# Fitting a nanobody to an IFT122 homolog

The binder covers a patch of strands and loops near the N-terminal end of its target, a sequence from the intraflagellar transport protein 122 homolog of *Dreissena polymorpha*. Greasy side chains lie there alongside charged ones. All structures and binding effects here are computed, and none has been tested experimentally.

Target: MLLCFAVYKCAVSPTGDRLYITSYYKNKLLTLARDGTLLATYSDPALEWPHGLHVTPAGQVLVCGHRPHTVLQVGWKGESKLATLATKKEGVMWPLSVCYSSTTSSIIVGLDWDNNILVFRVE

Starting nanobody: EVQLVESGGGLVQPGGSLRLSCAASGRTSSVIIMGWYRQAPGKGRELVAGINILFDEIGYADSVKGRFTISRDNAKNTLYLQMNSLRPEDTAVYYCAFIRLGIESGRPVERAYWGQGTLVTVSS

Predicted structure:
Amino acid sequence: MLLCFAVYKCAVSPTGDRLYITSYYKNKLLTLARDGTLLATYSDPALEWPHGLHVTPAGQVLVCGHRPHTVLQVGWKGESKLATLATKKEGVMWPLSVCYSSTTSSIIVGLDWDNNILVFRVE
Amino acid sequence: EVQLVESGGGLVQPGGSLRLSCAASGRTSSVIIMGWYRQAPGKGRELVAGINILFDEIGYADSVKGRFTISRDNAKNTLYLQMNSLRPEDTAVYYCAFIRLGIESGRPVERAYWGQGTLVTVSS
């Protein structure tokens, strides 16, 4: 919006005390405090070209690795990968967006190439 | 809670140079963008040059590329604008701005802090 020179997405934690930001061209997920202080920088080969970002009501941080075709769960501190939730094997291709639906207990992944979505039921 | 004071403006002939400084004090540790803006008489305020700290990027308005250089000294909390090959159309009040990103009422909020400005006049 204002002075942003790069593509990024952001999301606020349920408690309102953390801000998560994808750094698409720098291959990073950043975690900021309420006052904007940088708390953590996370990078991972599975998180190249990070794009879509969603924080669930339970505080789970979900993020797309656009180029490696992944959807990851990162810890709430923004410091480590907790899980790889989906990959190419599950049909993820060029993921752009991710969200969680508590109504259907599902992760919804938006794909770049053909405006398709994938839905994964979380058990 | 961030105070900015610009200095270094003045009268200069076309083709001349000036170096602007912006001294910052207060809570600067969470600043994500530092920039210079200018406002000519009767015109809107426009971005001249900026540093995006989160993404390690520097940007310039097309009208100043190759002539102006933005830089900073983190130890002194000071932002600089080196202005070379000045033209009459560069005449303006130059403002320093620092932008913080934080959370207010559960939403991301950008807050801008401005200096009072320093006048640059380019005239024969």
């Amino acid at each position: 919006m204002l002075l942003c020179f790069a593509v990024y997405k952001c999301a606020v934690s349920p408690t309102g005390d953390r801000l998560y930001i994808t750094s698409y061209y720098k291959n990073k997920l950043l975690t900021l405090a309420r006052d904007g202080t940088l708390l953590a920088t996370y990078s991972d080969p599975a998180l190249e070209w990070p794009h879509g970002l969603h924080v669930t009501p339970a505080g789970q941080v979900l993020v797309c690795g656009h180029r490696p075709h992944t959807v990851l769960q990162v810890g709430w501190k923004g410091e480590s990968k907790l899980a790889t939730l989906a990959t190419k094997k599950e049909g993820v291709m060029w993921p752009l967006s991710v969200c969680y639906s508590s109504t259907t207990s599902s992760i919804i992944v938006g794909l770049d190439w053909d405006n398709n979505i994938l839905v994964f039921r979380v058990e | 809670e961030v105070q900015l004071v610009e200095s270094g403006g003045g009268l200069v002939q076309p083709g001349g140079s000036l170096r602007l400084s912006c001294a910052a004090s207060g809570r600067t540790s969470s600043v994500i963008i530092m920039g210079w803006y200018r406002q000519a008489p009767g015109k809107g305020r426009e971005l001249v040059a900026g540093i995006n700290i989160l993404f390690d990027e520097i940007g310039y308005a097309d009208s100043v590329k190759g002539r102006f250089t933005i830089s900073r000294d983190n130890a002194k909390n000071t932002l600089y604008l080196q202005m070379n090959s000045l033209r009459p159309e560069d005449t303006a009040v130059y403002y320093c701005a620092f932008i913080r990103l934080g959370i207010e009422s559960g939403r991301p909020v950008e807050r801008a802090y401005w200096g009072q400005g320093t006048l640059v006049t380019v005239s024969s």

Numbering runs sequentially along each chain, without an antibody scheme. Each mutant alters the binder and is compared with the template, the best design so far.

## Mutant 1

CDR3's Gly102 only grazes target Arg34, Asp35 and Gly36. Which way does arginine in place of Gly102 push predicted binding?

Result: Nowhere much, so the template stays. Arginine rests against target Asp35 without forming a salt bridge, which may explain why its charge adds little.

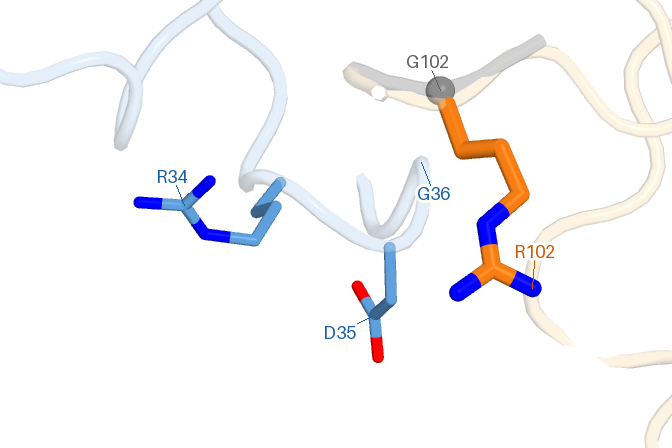
Arginine in place of Gly102 near target Arg34, Asp35 and Gly36, with the old residue gray, the new one orange and the target blue. Throughout, dashed lines are the polar contacts of just the one model drawn; the text follows the consensus of the predictions, so the two can differ.

## Mutant 2

CDR2's Phe55 lies against target Ala6, Tyr8 and Ser23. Should arginine in place of Phe55 bind worse than the template?

Result: Yes, it is predicted to, and is dropped. No reliable bound arrangement emerges. A flexible, charged side chain is probably a poor substitute for the ring.

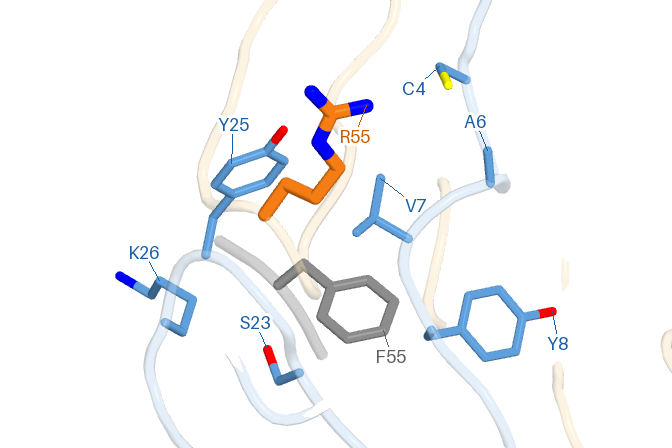
Arginine in place of Phe55, with target Ala6, Tyr8 and Ser23.

## Mutant 3

CDR1's Arg27 has no lasting target contact. Imagine tyrosine in place of Arg27: how would predicted affinity compare?

Result: It is comparable, and arginine stays. Tyrosine merely brushes target Asp35, apparently too lightly to matter.

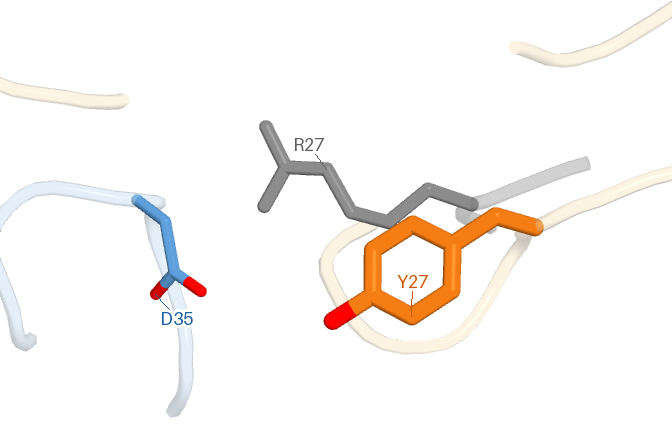
Tyrosine in place of Arg27, with target Asp35.

## Mutant 4

This mutant has asparagine in place of Ser30 and leucine in place of Ile32, both in CDR1, plus leucine in place of Gly102. Ser30 hydrogen-bonds to the target's Asp35 backbone and touches its Gly36, Ile32 makes no steady contact, and Gly102 skims the same loop. In which direction does predicted binding move?

Result: Upward, and this becomes the template. Asn30 meets target Gly36 and hydrogen-bonds to Thr37, Leu32 reaches target Leu3, and Leu102 leans on target Asp35. Binder Phe55 also gains target Ile21. Broader packing may explain the gain, but no single mutation can claim it.

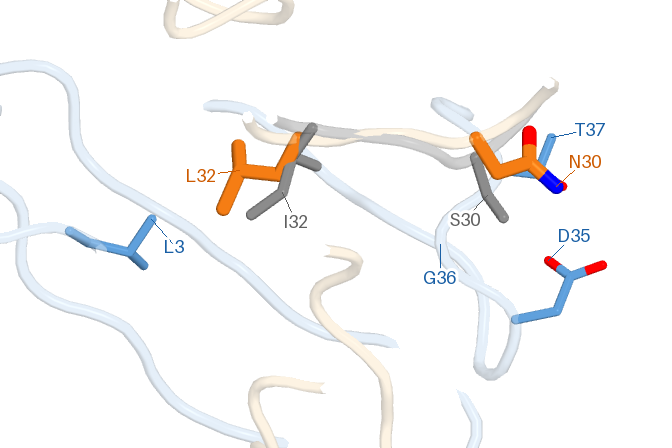
Asparagine in place of Ser30 and leucine in place of Ile32, with target Leu3, Asp35, Gly36 and Thr37.

## Mutant 5

CDR2's Glu57 touches target Lys26, while CDR3's Ala112 has no steady partner. Should proline in place of each weaken binding?

Result: No, predicted binding improves, and both prolines join the template. Pro57 has no lasting contact, but Pro112 meets target Leu2 and binder Ile99 gains target Leu3. Binder Arg27 now hydrogen-bonds to target Thr37, while Asn30 trades that residue for the Asp35 backbone. Binder Leu54 loses target Leu32. The prolines may help by stiffening the loops.

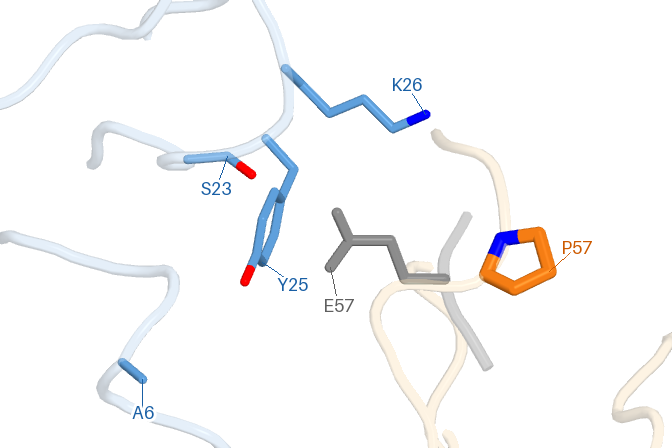
Proline in place of Glu57, with target Ala6, Ser23, Tyr25 and Lys26.

## Mutant 6

In CDR3, Ile103 nestles among target Val12, Gly16 through Leu19, and Arg34, sharing a backbone hydrogen bond with Arg34. Gly106 and Arg107 graze target Val12. With tyrosine in place of Ile103, leucine in place of Gly106 and serine in place of Arg107, how would affinity compare?

Result: Predicted affinity is far lower, and the template stands. The complex cannot be modeled with confidence. Crowding is plausible, though the three mutations are not separated here.

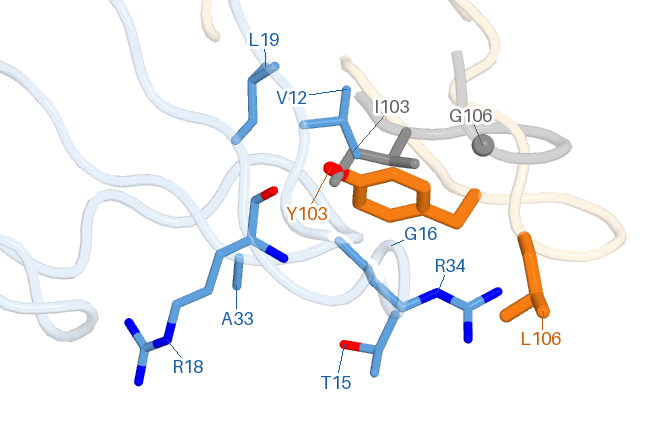
Tyrosine in place of Ile103 and leucine in place of Gly106, with target Val12, Gly16, Leu19 and Arg34.

## Mutant 7

CDR3's Glu110 rests against target Leu2 and Leu3. Where does aspartate in place of Glu110 push predicted binding?

Result: It stays put, and glutamate remains. The shorter acid touches target Met1 and hydrogen-bonds to the Leu2 backbone, seemingly an even trade.

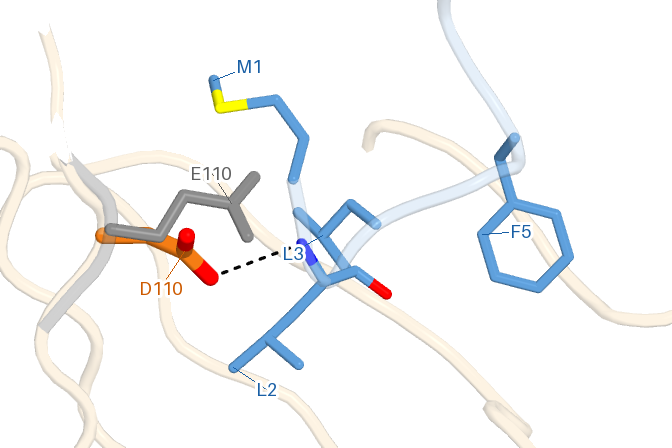
Aspartate in place of Glu110, with target Met1, Leu2 and Leu3.

## Mutant 8

Ile103 occupies the hollow around target Val12, Leu19 and Arg34. Should tyrosine in place of Ile103, on its own, bind worse than the template?

Result: Yes, far worse by prediction, so isoleucine stays. Again no trustworthy pose appears. The hollow is probably too tight for tyrosine, and this mutation alone could account for mutant 6.

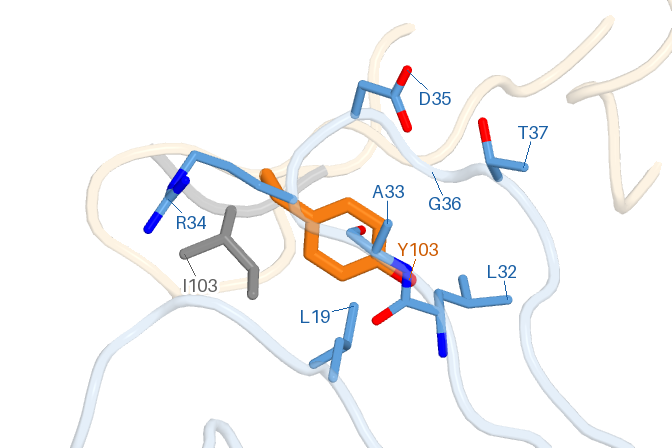
Tyrosine in place of Ile103, laid onto the template's pose, with target Leu19 and Leu32 through Thr37.

## Mutant 9

Leu102 contacts target Asp35, and Glu110 contacts target Leu2 and Leu3. Imagine phenylalanine in place of Leu102 and leucine in place of Glu110. How would affinity compare?

Result: It is predicted to be much lower, and the pair is discarded. With no dependable pose, contacts cannot say which mutation is responsible.

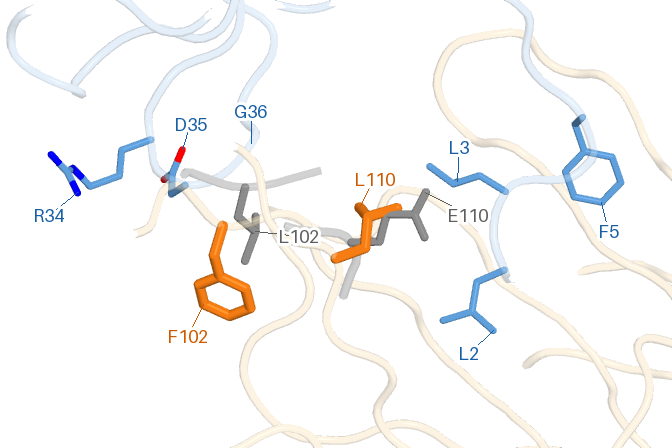
Leucine in place of Glu110 and phenylalanine in place of Leu102, with target Leu2, Leu3, Arg34 and Asp35.

## Mutant 10

CDR3's Ile99 sits against target Leu2 and Leu3. Which way does leucine in place of Ile99 move predicted binding?

Result: Neither way appreciably, so the template is unchanged. Leucine keeps the same partners, suggesting that either branching pattern suits this greasy spot.

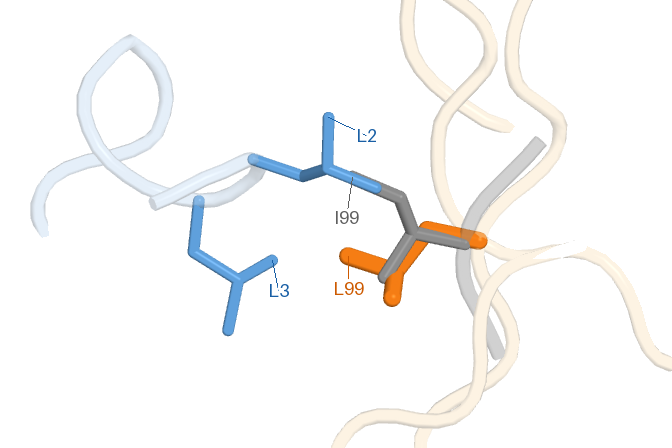
Leucine in place of Ile99, with target Leu2 and Leu3.

## Mutant 11

CDR2's Asp56 forms a salt bridge with target Lys26. Should glutamate in place of Asp56 bind worse?

Result: No, it is predicted to bind better and becomes the template. Glutamate still touches target Lys26 but bridges to Lys28. Binder Asn30 regains target Thr37, and binder Ile33 adds target Phe5 and Ala6. The longer acid may let the binder settle more snugly.

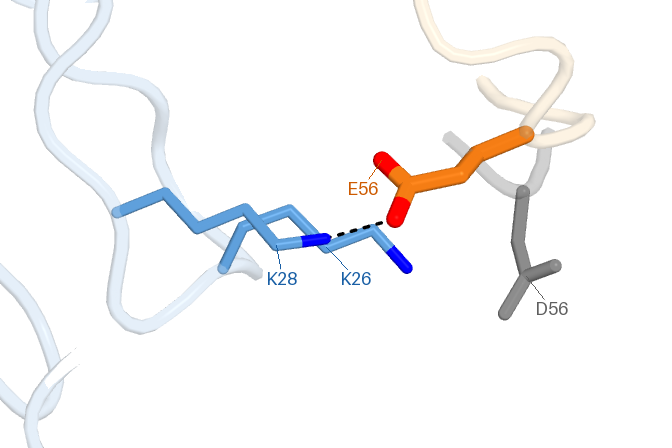
Glutamate in place of Asp56, with target Lys26 and Lys28.

## Mutant 12

Asn30 holds the target's loop from Asp35 to Thr37, and CDR3's Pro108 lies on target Cys10, Val12 and Leu19. With aspartate in place of Asn30 and lysine in place of Pro108, how would affinity compare?

Result: Predicted affinity drops sharply, and neither is kept. No convincing pose emerges. An acid beside target Asp35 and a charge on a greasy patch are both plausible causes.

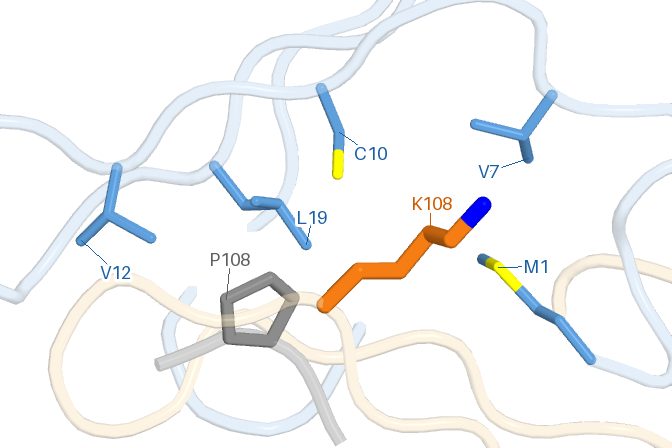
Lysine in place of Pro108, laid onto the template's pose, with target Cys10, Val12 and Leu19.

## Mutant 13

CDR1's Ile33 touches target Leu3, Phe5 and Ala6, and Pro108 covers target Cys10, Val12 and Leu19. Glu110 now lies along target Met1 to Leu3, hydrogen-bonding to the backbone. Where do phenylalanine in place of Ile33, tyrosine in place of Pro108 and arginine in place of Glu110 push predicted binding?

Result: Steeply downward, so the template stays. The binder cannot be placed reliably. All three side chains grow, perhaps overfilling the interface.

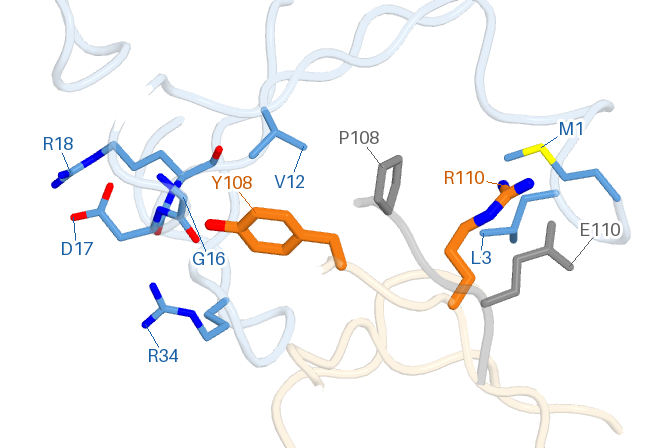
Tyrosine in place of Pro108 and arginine in place of Glu110, laid onto the template's pose, with target Met1, Leu3, Val12 and Arg34.

## Mutant 14

Asn30 grips the target's Asp35 loop, CDR2's Gly59 brushes target Phe5, and Ile103 fills its hollow. Should serine in place of Asn30, asparagine in place of Gly59 and valine in place of Ile103 weaken binding?

Result: Yes, predicted binding is weaker, and the mutant is set aside. Ser30 keeps only target Gly36, and Asn59 finds no steady partner. Val103 retains its backbone bond but loses target Asp17, Arg18 and Leu19. Binder Ile33 and Ile58 also release target Phe5. Thinner packing probably outweighs a new backbone bond from Pro57 to target Lys26.

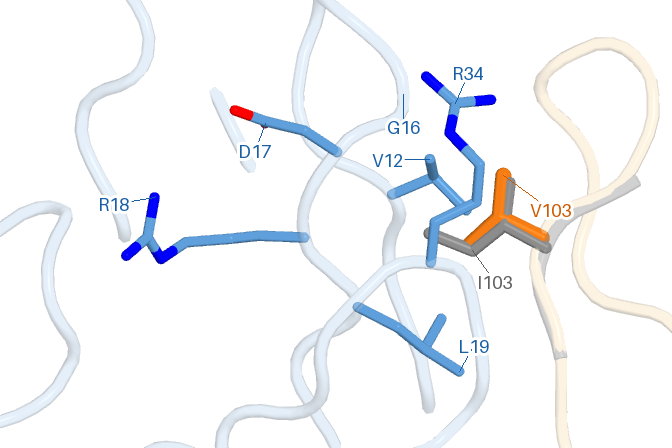
Valine in place of Ile103, with target Val12, Gly16 through Leu19, and Arg34.

## Mutant 15

Gly59 skims target Phe5, Gly106 skims target Val12, and Pro108 covers target Cys10, Val12 and Leu19. Imagine leucine in place of each glycine and valine in place of Pro108. How would affinity compare?

Result: It is predicted to be far lower, and the template holds. The binder shifts, both leucines make only glancing contact, and Val108 keeps just target Leu19. Proline's shape may matter, though the glycine replacements could also drive the shift.

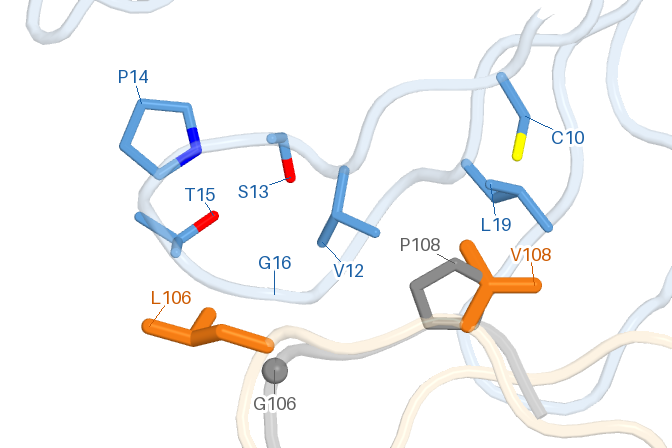
Valine in place of Pro108 and leucine in place of Gly106, with target Cys10, Val12 through Gly16, and Leu19.

## Mutant 16

CDR3's Leu101 touches target Leu3, Leu19 and Ile21, Ile103 sits in its hollow, and Arg107 grazes target Val12. Which way do phenylalanine in place of Leu101, valine in place of Ile103 and serine in place of Arg107 push predicted binding?

Result: Downward, so none is kept. Phe101 retains only target Ile21, Val103 again loses target Asp17 through Leu19, and Ser107 still just brushes target Val12. Uncovering target Leu19 may be the main cost.

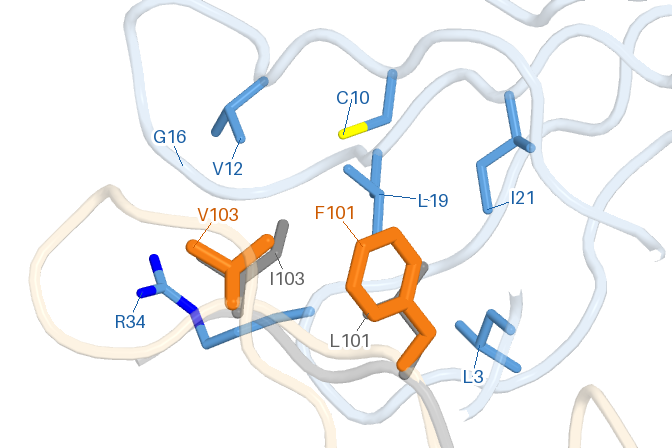
Valine in place of Ile103 and phenylalanine in place of Leu101, with target Leu3, Val12, Leu19 and Ile21.

## Mutant 17

Binder Leu32 now only skims target Leu3, Val7, Ile21 and Leu30, while Glu110 binds the target's N-terminus. Should phenylalanine in place of Leu32 and serine in place of Glu110 bind worse?

Result: No, predicted binding is about the same, and the template stays. The ring settles against target Tyr8, Ile21, Leu30 and Leu32, while Ser110 loses steady contact and binder Ile33 releases target Phe5 and Ala6. Gains and losses may cancel.

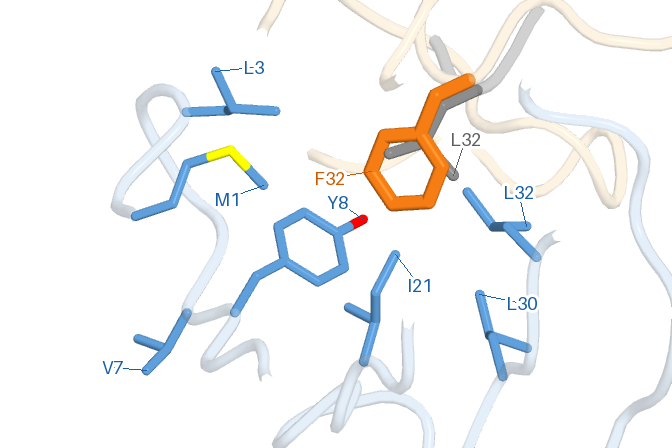
Phenylalanine in place of binder Leu32, with target Tyr8, Ile21, Leu30 and Leu32.

## Mutant 18

Asn30 bonds to the target's Asp35 backbone, and Glu56 bridges to target Lys28. With serine in place of Asn30 and aspartate in place of Glu56, how would affinity compare?

Result: Predicted affinity is much lower, and the template is retained. The pose shifts, Ser30 keeps only target Gly36, and Asp56 hardly reaches target Lys26. Binder Phe55 gains target Ile21 through Ser23, but Ile33 loses target Phe5 and Ala6. Shortening both side chains probably loosens two anchors at once.

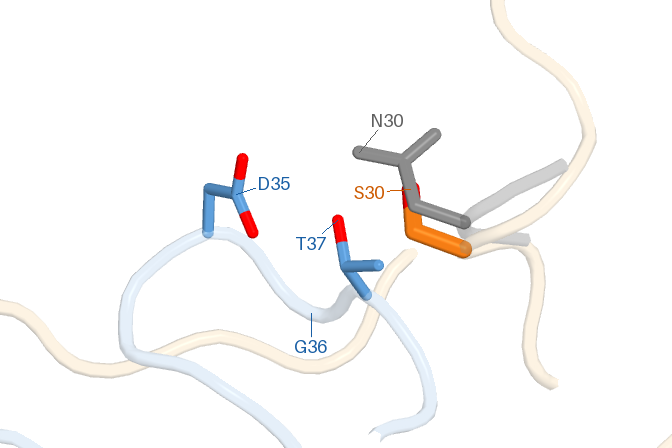
Serine in place of Asn30, with target Asp35, Gly36 and Thr37.

## What the predictions favor

The best design is mutant 11, carrying Asn30, Leu32, Glu56, Pro57, Leu102 and Pro112. It is predicted to bind far better than the starting nanobody, with moderate confidence in its interface.

Final nanobody: EVQLVESGGGLVQPGGSLRLSCAASGRTSNVLIMGWYRQAPGKGRELVAGINILFEPIGYADSVKGRFTISRDNAKNTLYLQMNSLRPEDTAVYYCAFIRLLIESGRPVERPYWGQGTLVTVSS

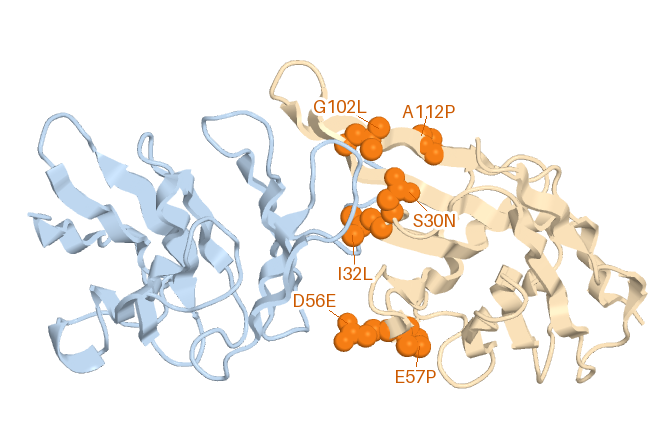
The final complex, with the target pale blue, the binder pale orange and side chains that differ from the start as orange spheres.

The predictions favor compact hydrophobic side chains over the target's greasy center. Binder Ile103 fits the hollow by target Val12, Leu19 and Arg34, with Pro108 and Leu101 covering the neighboring surface. Binder Ile33, Ile99 and Pro112, helped by framework Tyr37, Leu47 and Trp114, cover the target's stretch from Leu2 to Ala6, where leucine serves equally at binder position 99.

At the rim, they favor polar groups with enough reach: binder Glu56 for target Lys28, and binder Asn30 and Arg27 for target Asp35 and Thr37. Binder position 110 accepts either acid beside the target's N-terminal backbone.

They argue most directly against tyrosine at binder position 103 and arginine at 55. Valine at 103, serine at 30 and every tested replacement of Pro108 also accompany predicted losses, though only in combination with other mutations.